The target was a polymerase nucleotidyl transferase domain-containing protein from Azospirillum, possibly just one domain of it. Its binding site spanned strands, helices and loops, with hydrophobic side chains lying among charges of both signs.

Target sequence: MAVVDTRNDEKLQILLDRIVPALEPEAVYLFGSRARGDFDEDSDYDLLVIVPDDAPKERRSAVFAHAAKSGTGIPADIVPCRRSFFEANRNQVGTLSYKATHEGVRVYTI

The starting design was a helical minibinder of 79 residues: MSEKDKRMYKIQEEILKENGISENVINKYRKFAKEYGGTPYAVFIDFLAEAYTEGYISDSEYKKMRKEYLERIKEVLSQ

This is the structural model for those sequences.
């Protein structure tokens, strides 16, 4: 897996500054082209947002997550995922949890 | 249920069928929508995200259907 310097990614930090207060996640994984390093300026940020199992319905909602980044102009696919589901599937080939774990970069953790 | 709501649900089912989504996954959508408790607009976006994380639809199916939904629903939302 290629190492991408996410600490200096200004757009990613803007997204996290919006998403983290809104969803109160336990972790966020960047995956897809921006994690692999084969992106261009039009590439989406693909984010898997790990939320507590007991999070309110709102904080587990992709609609709410996308609303949190509104106005940034940064194209992103933000997908919330419950902690228990993530842990159960992170080693199951073909799942998004596996992709995030093995091809992604953890860009936030509590 | 309002006519606006009915149009949104109709668009959601049409997108699933037009994209060749299996009847099994469509039935999962119907159960999800029945139990959702949120707005008709929001239910499909949240279903697609859940289906994606659960592996019921592929990355390409997720992105394509989400884009199609947002394009088709904007007329309804403008009313």
């Amino acid at each position: 897996m290629a190492v991408v310097d996410t600490r200096n990614d200004e757009k990613l930090q803007i997204l996290l500054d919006r998403i983290v207060p809104a969803l109160e996640p336990e972790a966020v994984y960047l995956f897809g082209s921006r994690a692999r390093g084969d992106f261009d300026e039009d590439s989406d940020y693909d984010l898997l947002v790990i939320v507590p199992d007991d999070a309110p319905k709102e904080r587990r909602s992709a609609v709410f997550a996308h609303a949190a980044k509104s106005g940034t102009g940064i194209p992103a696919d933000i997908v919330p995922c419950r902690r228990s589901f993530f842990e159960a599937n992170r080693n199951q080939v073909g799942t998004l949890s596996y992709k995030a774990t093995h091809e992604g970069v953890r860009v936030y953790t509590i | 249920m309002s006519e606006k709501d009915k149009r949104m649900y109709k668009i959601q089912e049409e997108i699933l069928k037009e994209n060749g989504i299996s009847e099994n996954v469509i039935n999962k959508y119907r159960k999800f929508a029945k139990e959702y408790g949120g707005t008709p607009y929001a239910v499909f976006i949240d279903f697609l995200a859940e289906a994606y994380t659960e592996g019921y639809i592929s990355d390409s199916e997720y992105k394509k259907m989400r884009k199609e939904y947002l394009e088709r629903i904007k007329e309804v939302l403008s009313q």

Every structure and outcome here came from a prediction of the interface, and none was measured at the bench.

At the outset, the binder's third helix laid A42 and I45 against target V63, Y52 against target V79 and L96, and E54 against target F85, while binder D46 hydrogen-bonded to the target's S61 to V63 segment. From the fourth helix, Y62 rested on target V79, and K63 and R66 formed salt bridges with target D46 and D77, respectively. Mutation positions always refer to the binder.

Trial 1 changed Y to T at position 52 and K to E at position 63. Relative to the starting design, the pair made a far poorer predicted binder. The variant could not be placed reliably on the target. Threonine offered less hydrophobic surface to target V79 and L96, and glutamate put a negative charge where lysine had paired with target D46, so either could have been responsible.

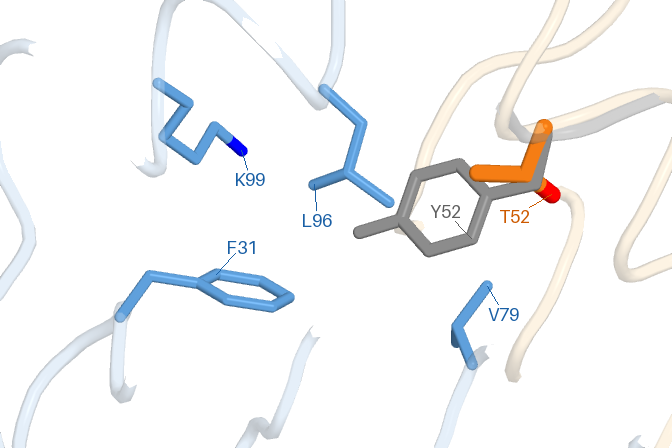
Y to T at position 52, overlaid on the earlier pose near target F31, V79, L96 and K99, with the old side chain gray, the new one orange and target residues blue. Dashes in these pictures mark polar contacts in a single prediction; only those that persist from model to model count as bonds in the text.

In trial 2, owing to E to K at position 54 and Y to R at position 62, the modelled complex weakened. Lysine still lay against target F85, while arginine exchanged the tyrosine's packing on target V79 for a salt bridge with target D77. Binder K63 also switched from target D46 to D77, and binder D59 ended up near that same acid. The new ion pairs apparently did not repay the lost packing and the added repulsion.

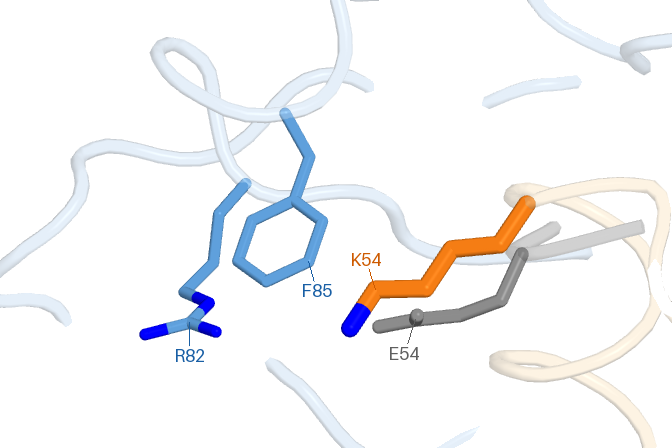
E to K at position 54, with target R82 and F85.

Trial 3 brings us to Y to M at position 41 and R to V at position 66. Together they hurt predicted binding. Position 41 only grazed target V63 with either side chain, but valine gave up the arginine's salt bridge with target D77 and its hydrogen bond and packing with target H66. That made position 66 the likelier cause.

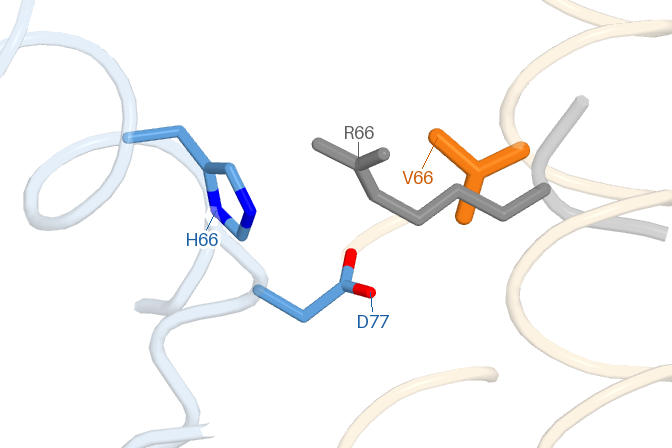
R to V at position 66, with target H66 and D77.

Trial 4 changed D to S at position 59. Compared with the working design, still the original sequence, this gave a far poorer predicted binder with no dependable docking arrangement. The aspartate had only brushed target K99, so its contacts did not explain so large a loss.

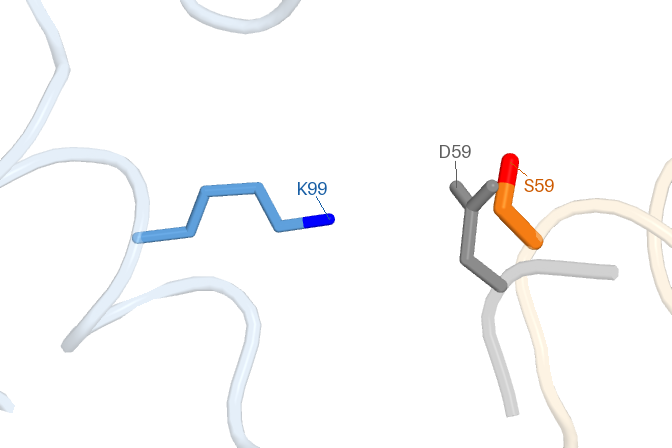
D to S at position 59, with target K99.

In trial 5, with D to T at position 46 as the only mutation, the computed complex weakened sharply and lost its defined geometry. The aspartate had hydrogen-bonded to target S61 and to the backbone of target A62 and V63. A carboxylate is well suited to accepting several hydrogen bonds at the start of a helix, and a shorter, neutral threonine probably could not take over that job.

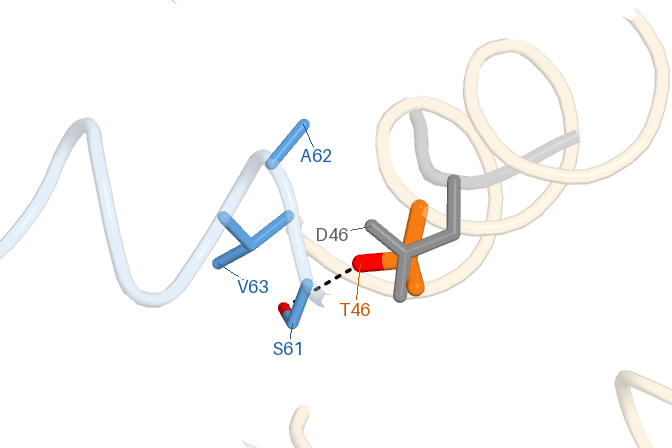
D to T at position 46, with target S61, A62 and V63.

Consider trial 6, Y to V at position 52 and L to K at position 70. The pair helped predicted binding greatly, and this variant became the working design. Valine kept the contact with target L96 and let go of V79, while position 70 had no lasting contact before or after. Binder D46 gained packing on target V63, binder T53 a backbone hydrogen bond to target N89, and binder D59 a salt bridge with target K99, although binder I45 slipped off target A62. A compact side chain at 52 may have let the helices seat better, but an indirect contribution from the lysine could not be excluded.

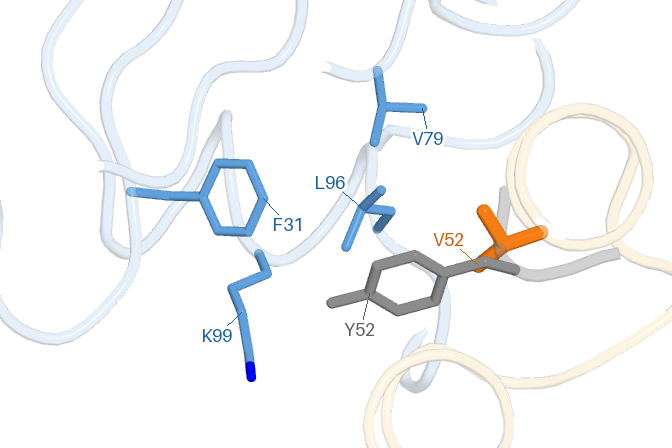
Y to V at position 52, with target F31, V79, L96 and K99.

Trial 7 changed Y to W at position 36 and I to V at position 45. Relative to the new working design, the result was a poorer predicted binder. Tryptophan picked up packing and a backbone hydrogen bond with target K57, where tyrosine had merely skimmed target V63, and valine kept the isoleucine's contact with V63. Binder R66 lost its packing against target D77, but other contacts were gained, leaving no clear explanation for the decline.

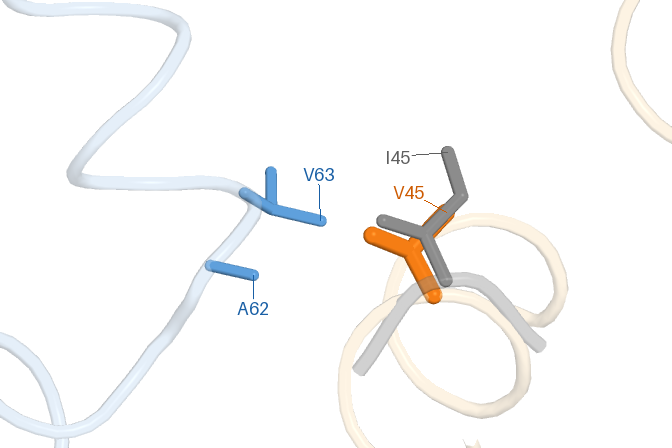
I to V at position 45, with target A62 and V63.

In trial 8, owing to N to S at position 24 and V to L at position 52, the predicted complex weakened. Position 24 made no stable contact in either form. Leucine reached target V79 as well as L96, as the original tyrosine had, while binder Y62 and R66 both stopped packing against target D77. This suggested that extra bulk at 52 came at the expense of the fourth helix's fit.

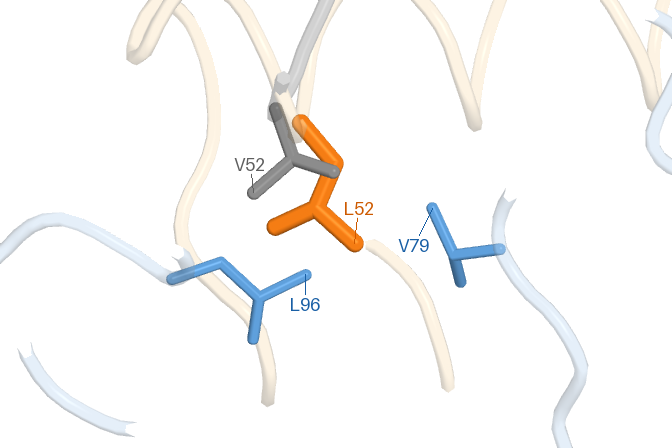
V to L at position 52, with target V79 and L96.

Take trial 9, which combined Y to H at position 36, I to G at position 45 and E to G at position 54. These hurt predicted binding badly. Histidine engaged target K57, but the glycines surrendered the packing of I45 on target V63 and the hold of E54 on target R82 and F85. Binder E50 picked up a salt bridge to R82, evidently without making up the difference. Two glycines may also have destabilized the third helix.

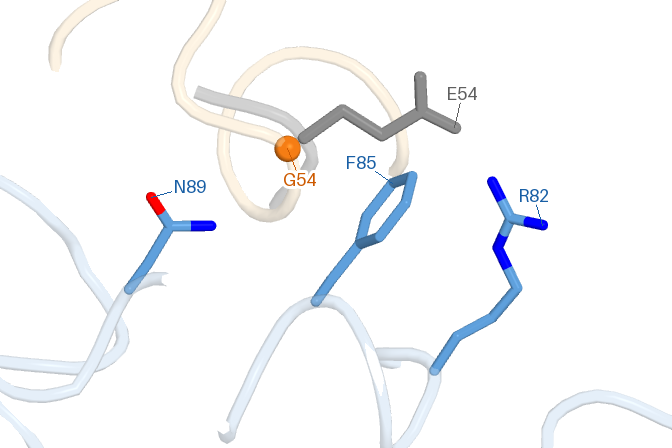
E to G at position 54, with target R82, F85 and N89.

Trial 10 changed only R to N at position 66. Against the working design, it made a far poorer predicted binder. Arginine had both lain against target D77 and formed a salt bridge with it, whereas asparagine found no consistent partner. The position seemed to need reach and a positive charge.

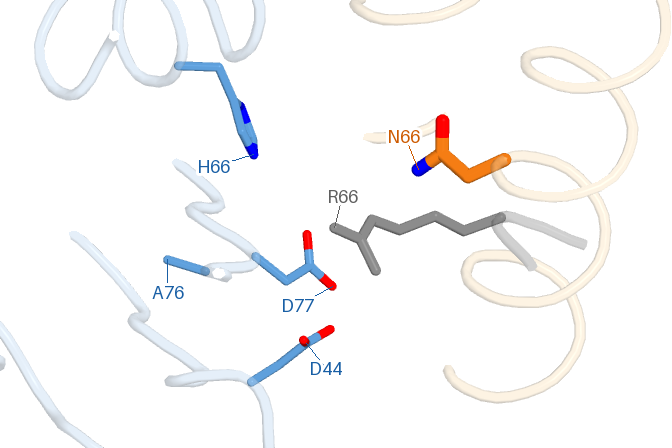
R to N at position 66, with target D44, H66, A76 and D77.

In trial 11, following D to L at position 46, T to S at position 53 and R to M at position 66, the modelled complex weakened severely, and no trustworthy placement remained. Leucine could not reproduce the aspartate's hydrogen bonds to target S61, A62 and V63, serine lacked the methyl group of a threonine that had rested on target C81, and methionine had no charge for target D77. Earlier single mutations pointed to 46 and 66 as the likely causes.

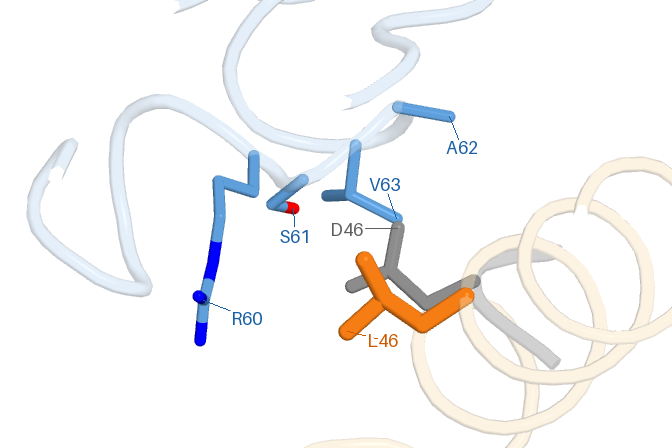
D to L at position 46, overlaid on the earlier pose near target R60, S61, A62 and V63.

Now for trial 12, D to G at position 59 and R to K at position 66. Predicted binding stayed about the same, and the mutations were not kept. Lysine preserved the salt bridge with target D77, consistent with charge being the main requirement there. Glycine lost the packing on target L96 and the salt bridge with target K99 but retained a backbone hydrogen bond to target G94. An acid at 59 was therefore dispensable in this setting, despite the result with serine in the starting design.

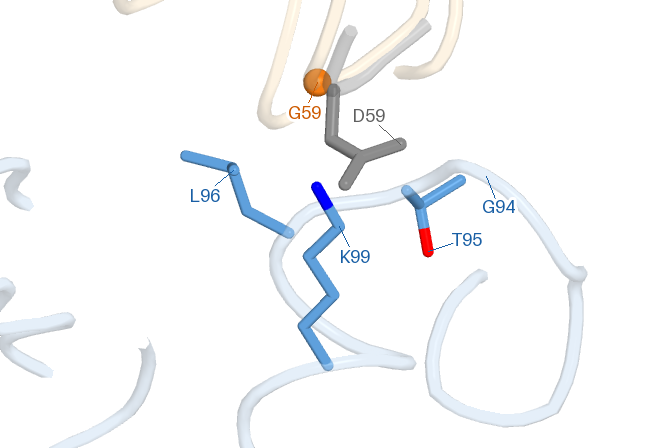
D to G at position 59, with target G94, T95, L96 and K99.

Trial 13 changed E to K at position 75. Relative to the working design, it produced a poorer predicted binder. Neither residue had a persistent contact with the target, so any effect through overall charge or helix stability was conjecture.

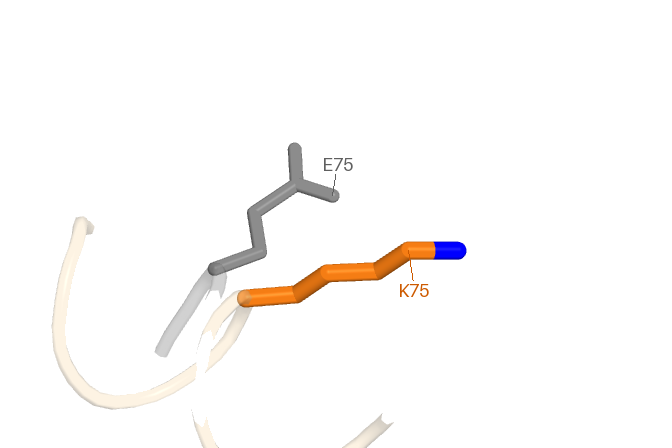
E to K at position 75, with no target residue near enough to be drawn.

In trial 14, owing to Y to F at position 36 and Y to L at position 62, the computed complex weakened greatly. Phenylalanine lost what had been only a glancing contact with target V63. Leucine hardly reached target V79, whereas Y62 had packed against target V79 and D77 and hydrogen-bonded to the latter. Binder D46, E54 and R66 each lost a contact too, suggesting that the tyrosine at 62 had helped position much of the interface.

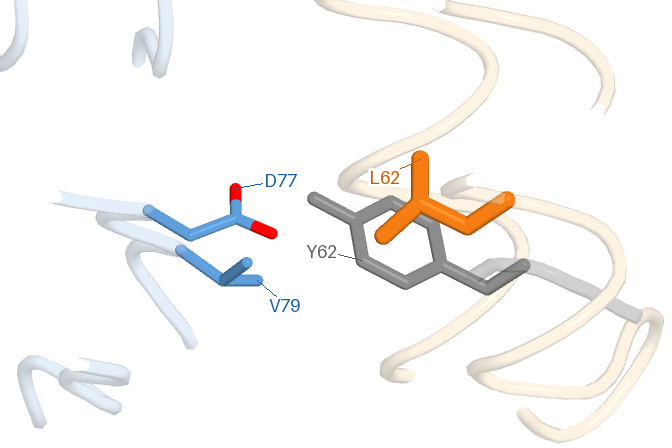
Y to L at position 62, with target D77 and V79.

Turn to trial 15, G to P at position 55. It helped predicted binding and was carried into the working design. In the loop after the third helix, glycine had lightly touched target N89, and proline added a similarly light touch on target T95. Neighbouring binder E54 gained a backbone hydrogen bond to target N89. With so little new direct contact, the benefit plausibly came from stiffening the loop in a useful conformation.

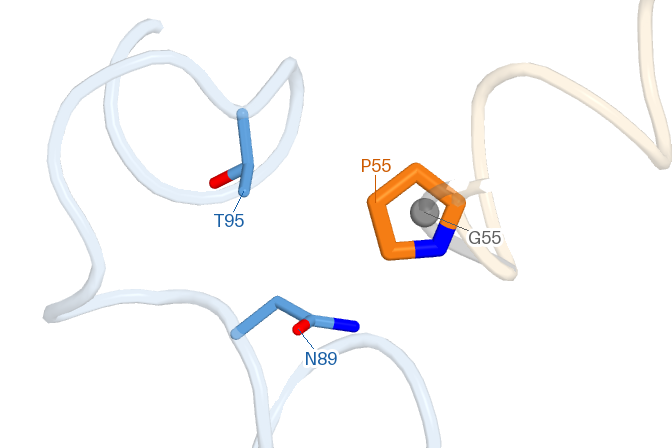
G to P at position 55, with target N89 and T95.

Trial 16 changed Y to E at position 36, T to V at position 53 and D to E at position 59. Relative to the working design, these made a better predicted binder, and all were kept. E36 turned a marginal contact with target K57 into packing and a salt bridge. V53 presented a fully hydrophobic side chain to target C81 and made a backbone hydrogen bond to target N89. The longer E59 kept the salt bridge with target K99 while packing against both K99 and L96. Binder Y41 also settled onto target V63, and binder K63 lost a salt bridge with target D77. Each mutation made chemical sense, but none was tested alone.

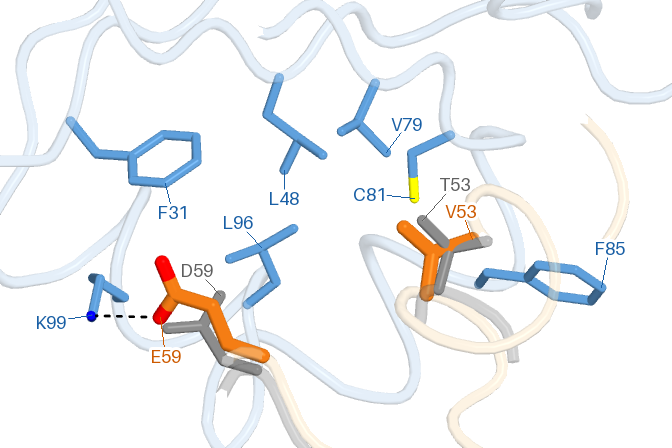
T to V at position 53 and D to E at position 59, with target residues including C81, F85, L96 and K99.

The trial 16 variant was the best overall, with a confidently modelled interface and far better predicted binding than the start. It carried the new residues E36, V52, V53, P55, E59 and K70.

Final sequence: MSEKDKRMYKIQEEILKENGISENVINKYRKFAKEEGGTPYAVFIDFLAEAVVEPYISESEYKKMRKEYKERIKEVLSQ

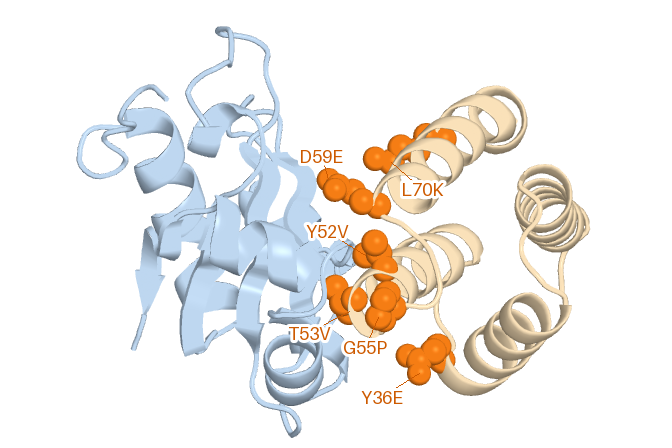
The whole final complex, with the target pale blue, the binder pale orange and side chains that differ from the start as orange spheres.

For this target, the predictions favored two polar anchors on the binder: an aspartate at 46 to hydrogen-bond with target S61 to V63, and a long, positive side chain at 66 to pair with target D77. Proline at 55 also had the support of a single mutation. On the less direct evidence of combined mutations, they favored isoleucine at 45 against target V63, valines at 52 and 53 against target L96 and C81, and tyrosine at 62 across target D77 and V79. Around these, the best design matched charges, with glutamates at 36 for target K57, at 50 and 54 for target R82 and at 59 for target K99, and lysine at 63 for target D46.

The predictions disfavored variants that replaced the aspartate at 46 or the tyrosine at 62, neutralized 66, put glycines in the third helix, or carried a bulky or polar residue at 52. Serine at 59 and lysine at 75 also fared poorly, for unclear reasons. Added contacts tended to pay off only when the existing anchors stayed in place.